# Substitutions in a minibinder against an LpdD-like protein

The target is a bacterial LpdD-like chaperone-like domain-containing protein.

Target sequence, possibly a single domain: MVEYELTKGKGRVRIHATVNSMGSDLVVRIYNRNAHIGAVAIGDYDCEQERASVSVITRLGHKDDALAGEAAYLLSKSIKRAVCVIAGVHLDNITSEEIDKILANTRSAISEIVDVCNQQKHVN

Starting binder sequence: GLRERLKEAVLHFFKERGGNPISAAAAFYYVSKGKDEKAFARVERADSPEFAAEFRQFVRDFFASN

Backbone model:
Amino acid sequence: MVEYELTKGKGRVRIHATVNSMGSDLVVRIYNRNAHIGAVAIGDYDCEQERASVSVITRLGHKDDALAGEAAYLLSKSIKRAVCVIAGVHLDNITSEEIDKILANTRSAISEIVDVCNQQKHVN
Amino acid sequence: GLRERLKEAVLHFFKERGGNPISAAAAFYYVSKGKDEKAFARVERADSPEFAAEFRQFVRDFFASN
């Protein structure tokens, strides 16, 4: 069962995001209609150094690595938890304008996810 | 203030009923922004129609008393 979900944008540039817990960690999917997994990234937050480090695995021929890496970094750093991002965004004949909108929608989704997750209490 | 009381009330409502903490945080977030119907729809999908109905009544009661 998806614990939290949202969408950003309309038409060809609409993206979906889902958030689930895995213990104290988060698993986040970022995708559009009919896309396949393009990249997976893990943001690992170091509380002592207050830094996130990111590892990205990219499938051949996909450009989701930048999106997955950025999302994993921002989410893990802002929420202060380990975050696994699974990205699958595909658009045939994509234009530079559509790329910009996809990125803006993704950043908007990330911002809202951060706001929601930061409403949680500490472990009770 | 009122926002902090709402947050505690919503998170407690979910915790008392075995609800998911992320779902609780999302429900509070949207109610706090005046997007109650969005909150209720999300709770319905993430938990159940019955739980969402209980939460809707809880929110009505909260604001009637505050």

Every structure and outcome here is a computed prediction, and none comes from a measurement.

## K7R

The first mutant replaces Lys7, in the binder's first helix, with arginine. The lysine rests against target Gln119 and hydrogen-bonds to its backbone.

K7R comes out ahead of the starting design in the prediction and becomes the incumbent, the design on which new mutants are built. Arg7 hydrogen-bonds to the target backbone at Lys121 as well as Gln119, probably because its broad guanidinium group can span neighboring carbonyls.

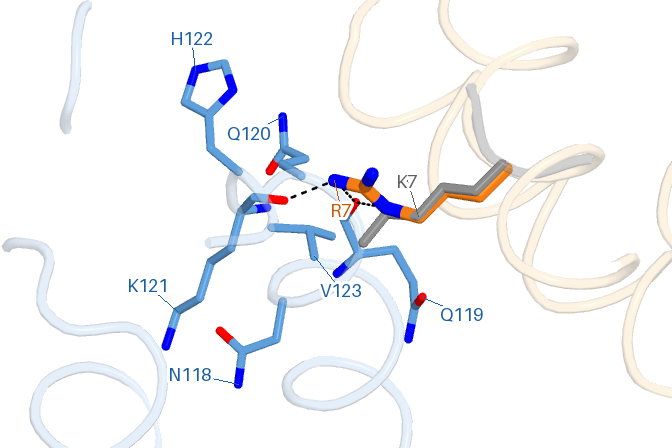
K7R near target Gln119 and Lys121, with the old side chain in gray, the new one in orange and target residues in blue. Dashes in these pictures mark polar contacts in a single prediction; the text counts only contacts that most of the models share.

## R42Q

Arg42, in the binder's third helix, becomes glutamine. The arginine lies against Tyr4 and Leu6 on a target strand and hydrogen-bonds to the backbone of Glu5 between them.

This mutant is expected to be a much stronger binder and takes over as the incumbent. Gln42 still touches target Tyr4 and bonds to the backbone of Glu3, while binder Arg45 and Ala46 settle against target Glu5 and Glu3, respectively. Removing the bulky guanidinium may let the helix sit more snugly along the strand.

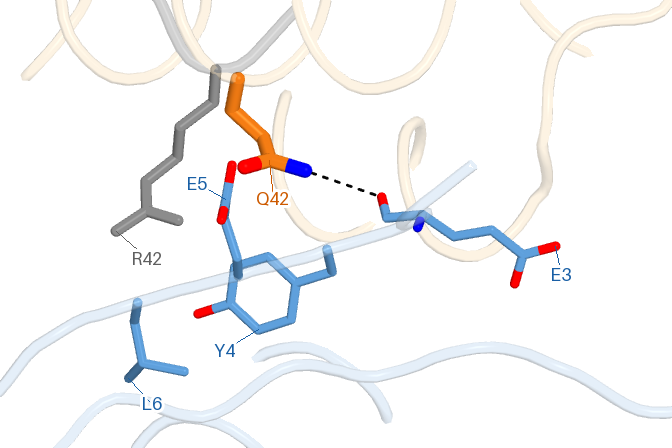
R42Q beside target Glu3, Tyr4, Glu5 and Leu6.

## K33E

Glutamate replaces Lys33, a residue in the binder's second helix that has no persistent contact with the target.

The mutant underperforms in silico, so lysine stays. Glu33 does not engage the target either, but binder Tyr29 loses touch with target Glu112. Longer-range repulsion from the target's acidic residues is one possible cause.

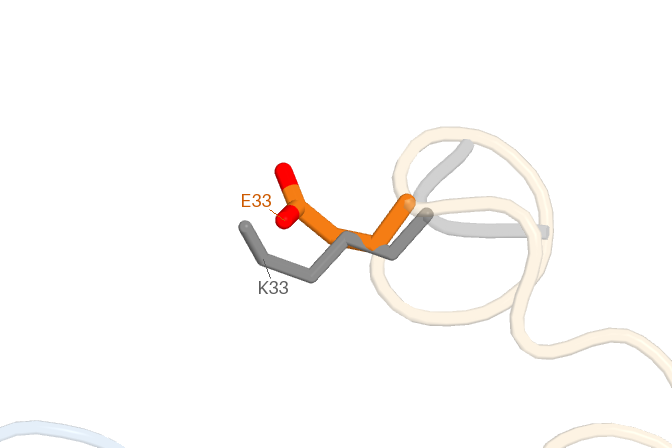
K33E, with no target residue close enough to draw.

## N20S

Asn20, in the loop before the binder's second helix, is shortened to serine. The asparagine touches target Glu3 and hydrogen-bonds to it.

N20S outperforms the incumbent in silico and is carried forward with K7R/R42Q. Ser20 preserves those interactions, and its neighbors rearrange: binder Ser23 gains a hydrogen bond to the backbone of target Glu3, and binder Ile22 trades target Tyr4 for Glu3 and Val19. The smaller side chain plausibly lets this segment approach the strand more closely.

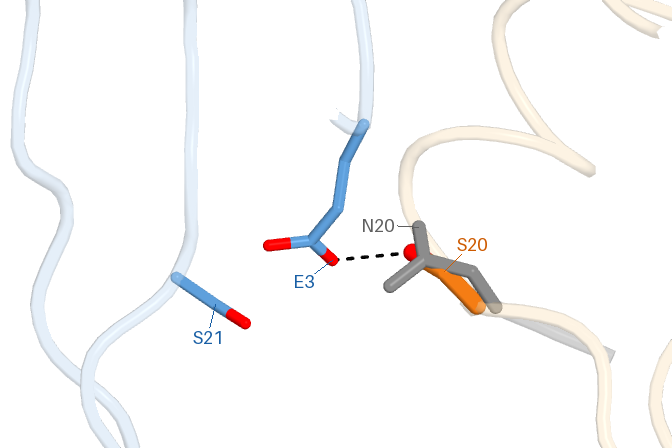
N20S next to target Glu3 and Ser21.

## A25L

Leucine takes the place of Ala25, whose methyl group points from the binder's second helix toward Val116 and Gln119 on a target helix.

In the prediction, this mutant comes out far behind. Leu25 reaches the same residues, but the binder shifts on the target and its Tyr29 loses contact with target Glu112. The gap between the helices seems too narrow for leucine.

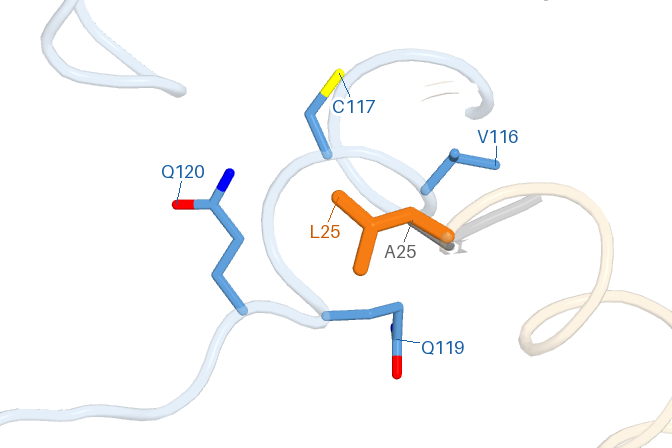
A25L facing target Val116 and Gln119.

## I22F

At the start of the binder's second helix, Ile22 becomes phenylalanine. The isoleucine nestles against target strand residues Glu3, Val19 and Ser21.

The result is expected to be a much weaker binder. Phe22 gives up target Ser21, keeps Glu3 and Val19, and extends to Tyr4, Leu26, Val116 and Cys117. Touching more of the target does not guarantee a better fit, and the rigid ring may be crowding the space between the target's strands and helix.

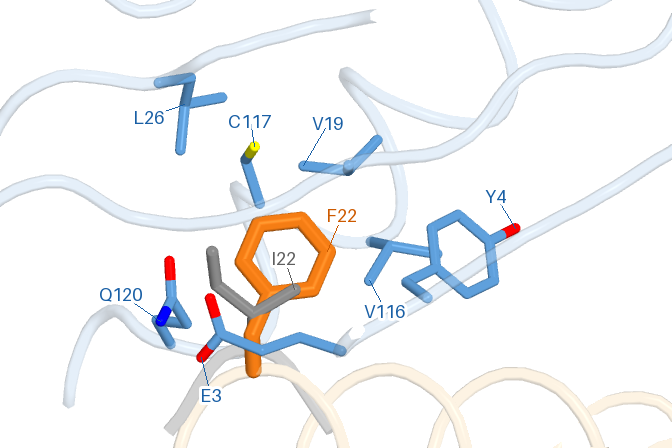
I22F among target Tyr4, Val19, Leu26, Val116 and Cys117.

## Y30G

Glycine removes the side chain of Tyr30 from the binder's second helix. That tyrosine lies against target Tyr4 and Glu112 and hydrogen-bonds to each.

Y30G underperforms badly in silico. Gly30 has no lasting contact with the target, and binder Gln42 loses its bond to the backbone of target Glu3. The tyrosine probably serves as an anchor spanning the target's strand and helix.

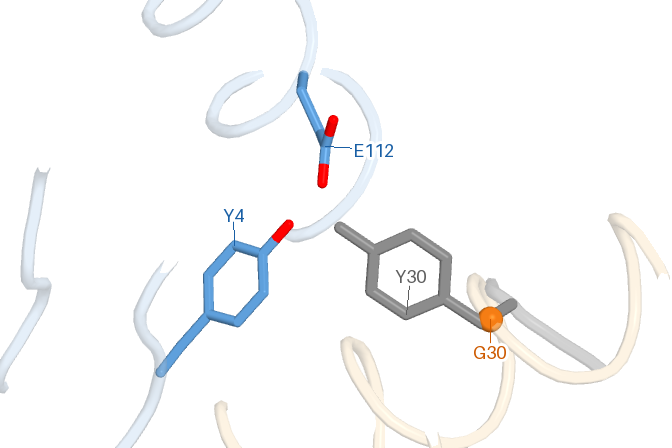
Y30G opposite target Tyr4 and Glu112.

## L11Y

Leu11, in the binder's first helix, changes to tyrosine. The leucine only grazes target Gln119 and Gln120.

The mutant comes out behind in the prediction. Tyr11 meets target Lys121, which also forms a salt bridge with binder Glu8, while binder Arg7 moves its hydrogen bond from the backbone of target Gln119 to the side chain. That backbone bond may be worth more than the additions, though the contacts give no clear explanation.

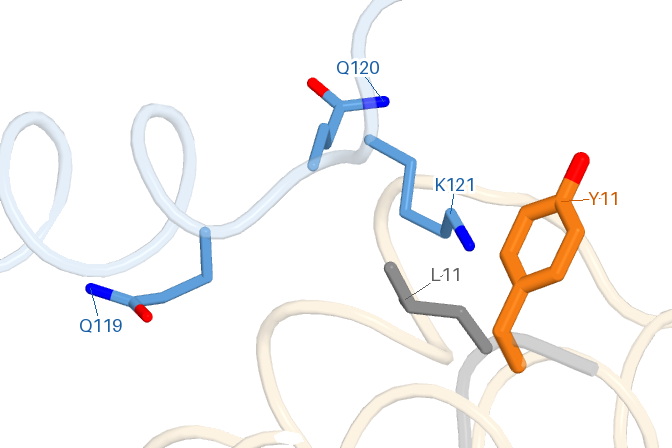
L11Y near target Gln119, Gln120 and Lys121.

## Y30L

This substitution puts leucine in place of binder Tyr30, the hydrogen-bonding partner of target Tyr4 and Glu112.

Y30L is expected to be a far weaker binder than the incumbent. Like glycine, leucine fails to hold on to the target, and the bond from binder Gln42 to the target's Glu3 backbone disappears. Hydrophobic character alone appears insufficient without tyrosine's reach and polar tip.

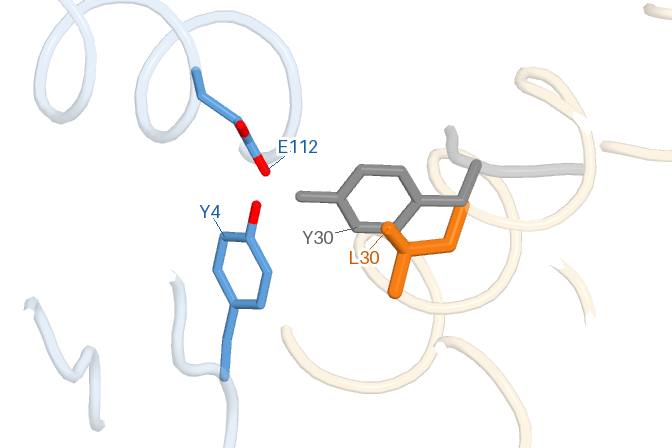
Y30L shown with target Tyr4 and Glu112.

## Y29E

Tyr29, in the binder's second helix, becomes glutamate. Its ring lies along the target helix, covering Glu112, Asp115, Val116 and Gln119.

In silico, the mutant underperforms by a wide margin. It cannot be placed reliably on the target, so its contacts are unknown. The substitution removes a broad packing surface and would bring a negative charge near target Glu112 and Asp115, either of which could be costly.

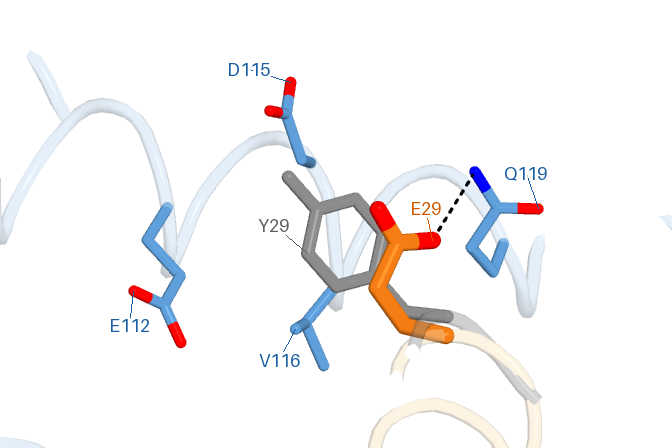
Y29E alongside target Glu112, Asp115, Val116 and Gln119.

## I22F/Y29K

Here the binder's second helix receives phenylalanine at position 22 and lysine at 29. In the incumbent, Ile22 touches target Glu3, Val19 and Ser21, and Tyr29 covers the target helix around Val116.

The pair comes out far behind in the prediction, with no trustworthy binding arrangement. Lysine might seem suited to the acidic residues nearby, but it lacks tyrosine's flat surface. Since I22F is already very damaging alone, the lysine's share cannot be separated out.

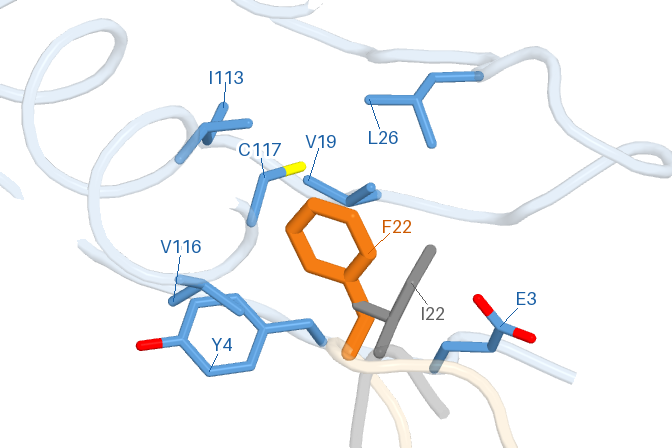
The I22F substitution of I22F/Y29K, near target Tyr4, Val19, Leu26 and Val116.

## F28N

Asparagine replaces Phe28, which leans from the binder's second helix onto target Gln119.

A much weaker binder is expected. Asn28 hydrogen-bonds to target Gln119, but binder Arg7 and Ser23 lose their bonds to the target backbone at Gln119 and Glu3, and binder Tyr30 no longer nestles against target Glu112. Such scattered losses suggest that the ring helps seat the whole interface.

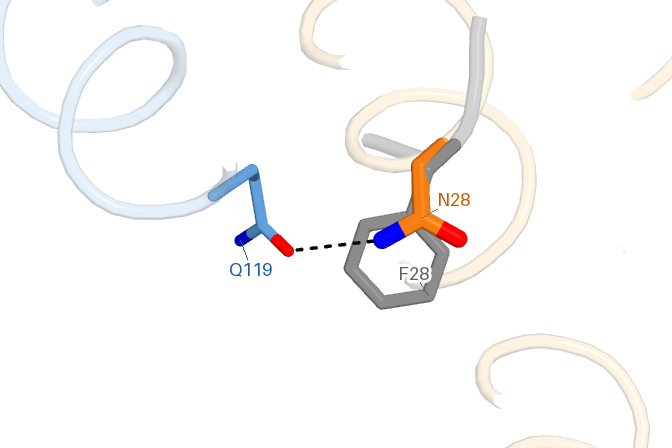
F28N beside target Gln119.

## Y30F

Phenylalanine at binder position 30 removes just the hydroxyl from the tyrosine that touches and hydrogen-bonds to target Tyr4 and Glu112.

This mutant underperforms heavily in silico. The ring still meets target Tyr4, but the hydrogen bonds and the Glu112 contact are gone. Together with Y30G and Y30L, this suggests that the position needs the hydroxyl, held in place by the ring.

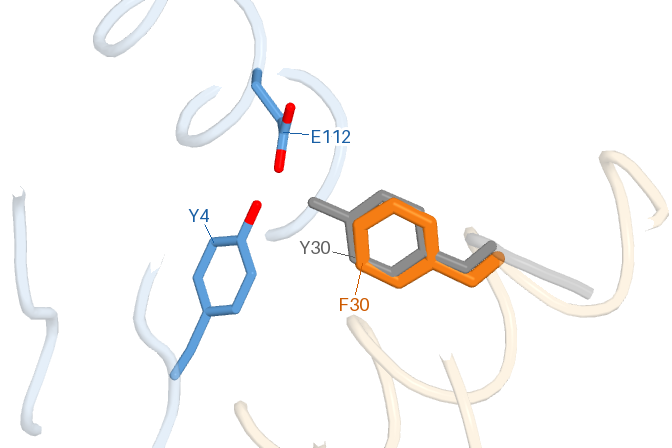
Y30F facing target Tyr4 and Glu112.

## R3Y

Near the start of the binder's first helix, Arg3 becomes tyrosine. The arginine makes only glancing contact with target Gln119.

The prediction puts mutant and incumbent about level, and arginine is retained. Tyr3 finds no regular partner on the target, so this peripheral position seems to contribute little.

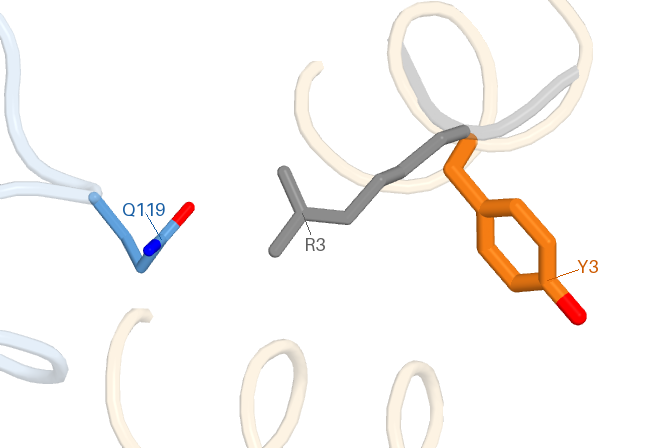
R3Y in the vicinity of target Gln119.

## S23H

Histidine replaces Ser23, which hydrogen-bonds from the binder's second helix to the backbone of target Glu3.

S23H comes out far behind in the prediction. His23 keeps the bond and presses against target Glu3 and Tyr4, but binder Ile22 leaves target Val19 and Ser21, and binder Ala46 loses target Glu3. The larger ring probably makes room for itself at its neighbors' expense.

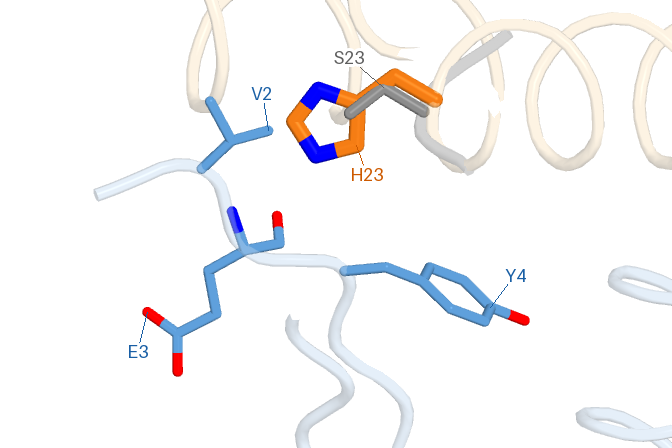
S23H next to target Val2, Glu3 and Tyr4.

## Q42K/D47Y

In the binder's third helix, Gln42 becomes lysine and Asp47 becomes tyrosine. The glutamine touches target Tyr4 and bonds to the backbone of Glu3 and Glu5, whereas the aspartate has no consistent target contact.

The double mutant is expected to be a stronger binder and becomes the incumbent. Lys42 gives up the bond to target Glu3, retains the Tyr4 and Glu5 interactions, and adds a salt bridge to Glu5. Tyr47 merely brushes target Met1. The new charge pair is a plausible explanation, but neither substitution is tested alone, so the credit belongs to the combination.

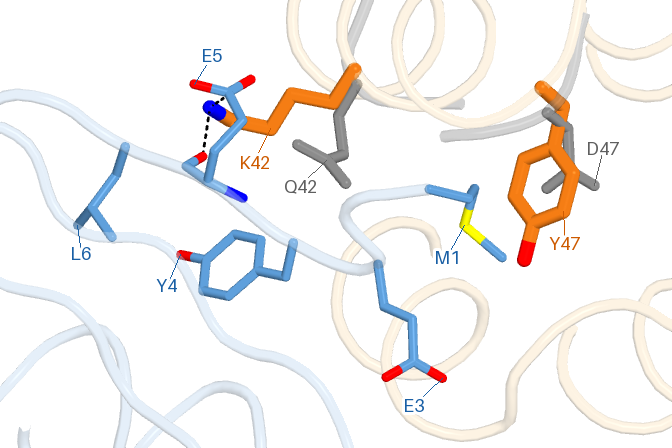
Q42K/D47Y with target Met1, Glu3, Tyr4 and Glu5.

## I22L/A25G

This mutant swaps binder Ile22 for leucine and Ala25 for glycine. In the incumbent, the isoleucine contacts target Glu3, Tyr4, Val19 and Ser21, and the alanine sits against target Val116 and Gln119.

The combination underperforms in silico and is set aside. Leu22 touches target Asn20 in place of Ser21, while Gly25 hardly reaches the target helix. Glycine may leave a gap and make the binder's helix less stable, although leucine's different branching could also be responsible.

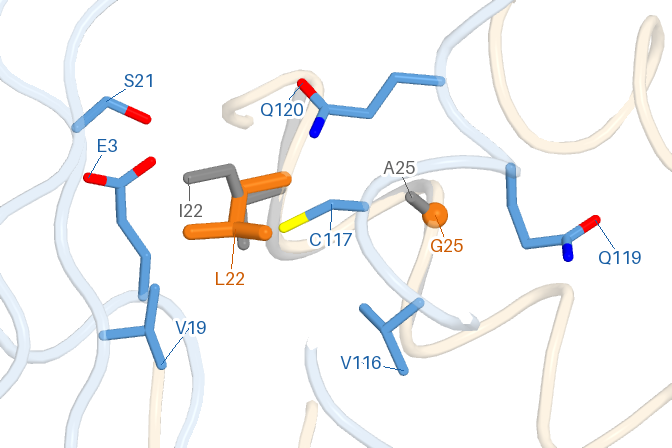
I22L/A25G near target Glu3, Val19, Ser21, Val116 and Gln119.

## R7E/A26I

Glutamate replaces Arg7 in the binder's first helix, and isoleucine replaces Ala26 in its second. The arginine bonds to the target backbone at Gln119 and Lys121, and the alanine abuts target Tyr4.

This pair is expected to be a far weaker binder, and no dependable complex emerges. Glutamate cannot donate hydrogen bonds to backbone carbonyls, and isoleucine may crowd target Tyr4. Either or both could account for the loss.

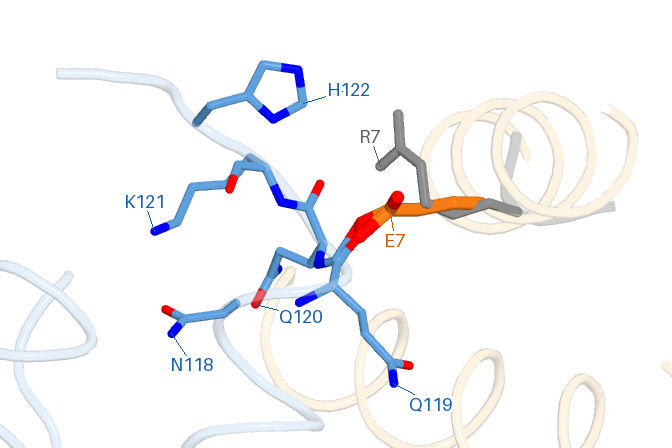
The R7E substitution of R7E/A26I, beside target Gln119, Gln120 and Lys121.

## A25Y

Tyrosine is substituted for binder Ala25, the small residue facing target Val116 and Gln119.

Against the incumbent, A25Y comes out far behind in the prediction. Tyr25 contacts only target Val116, and binder Arg7 loses its bond to the backbone of target Lys121. As with leucine, the likely problem is too much bulk where the helices meet.

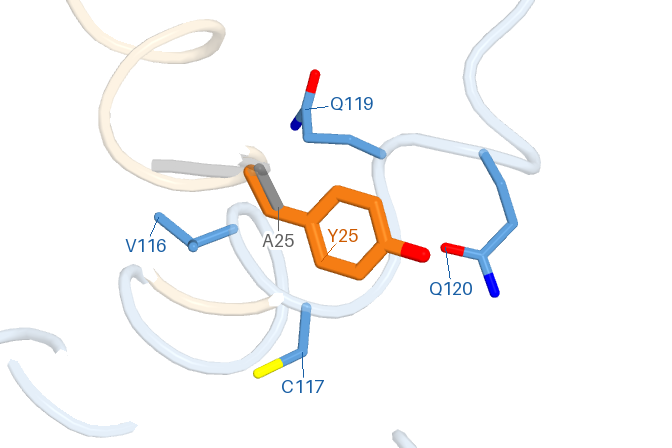
A25Y opposite target Val116 and Gln119.

## K7R/N20S/R42K/D47Y: the combined design

The best design of the series carries K7R/N20S/R42K/D47Y, with position 42 reaching lysine by way of glutamine. It is expected to be a much stronger binder than the start, and its interface is predicted with confidence.

Final binder sequence: GLRERLREAVLHFFKERGGSPISAAAAFYYVSKGKDEKAFAKVERAYSPEFAAEFRQFVRDFFASN

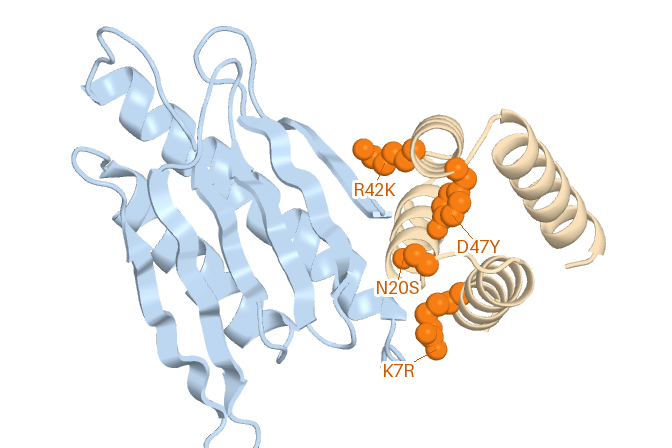
The whole final complex, with the target in pale blue, the binder in pale orange and side chains that differ from the start as orange spheres.

## What this target wants from a binder

The predictions favor a binder whose second helix spans the target's Glu3–Glu5 strand and its Glu112–Gln120 helix. Aromatic residues appear to carry this interface: binder Tyr30 offers its hydroxyl to target Tyr4 and Glu112, Tyr29 covers the target helix, and Phe28 rests on target Gln119. Around them, the preferred binder residues are compact, with isoleucine at 22, serine at 20 and 23, and alanine at 25 and possibly 26.

At the edges, the predictions favor binder Arg7 for hydrogen bonds to the target backbone at Gln119 and Lys121. They also favor binder Lys42, tested only alongside Tyr47, which joins binder Arg45 in pairing with target Glu5.

The changes to avoid in the binder are extra bulk at 22, 23 or 25, loss of the ring at 28 or 29, and loss of the hydroxyl at 30. Tyrosine at 11 and glutamate at 29, 33 and perhaps 7 are also disfavored. In these models, a close fit that preserves hydrogen bonds to the target's backbone generally does better than a larger side chain that touches more residues.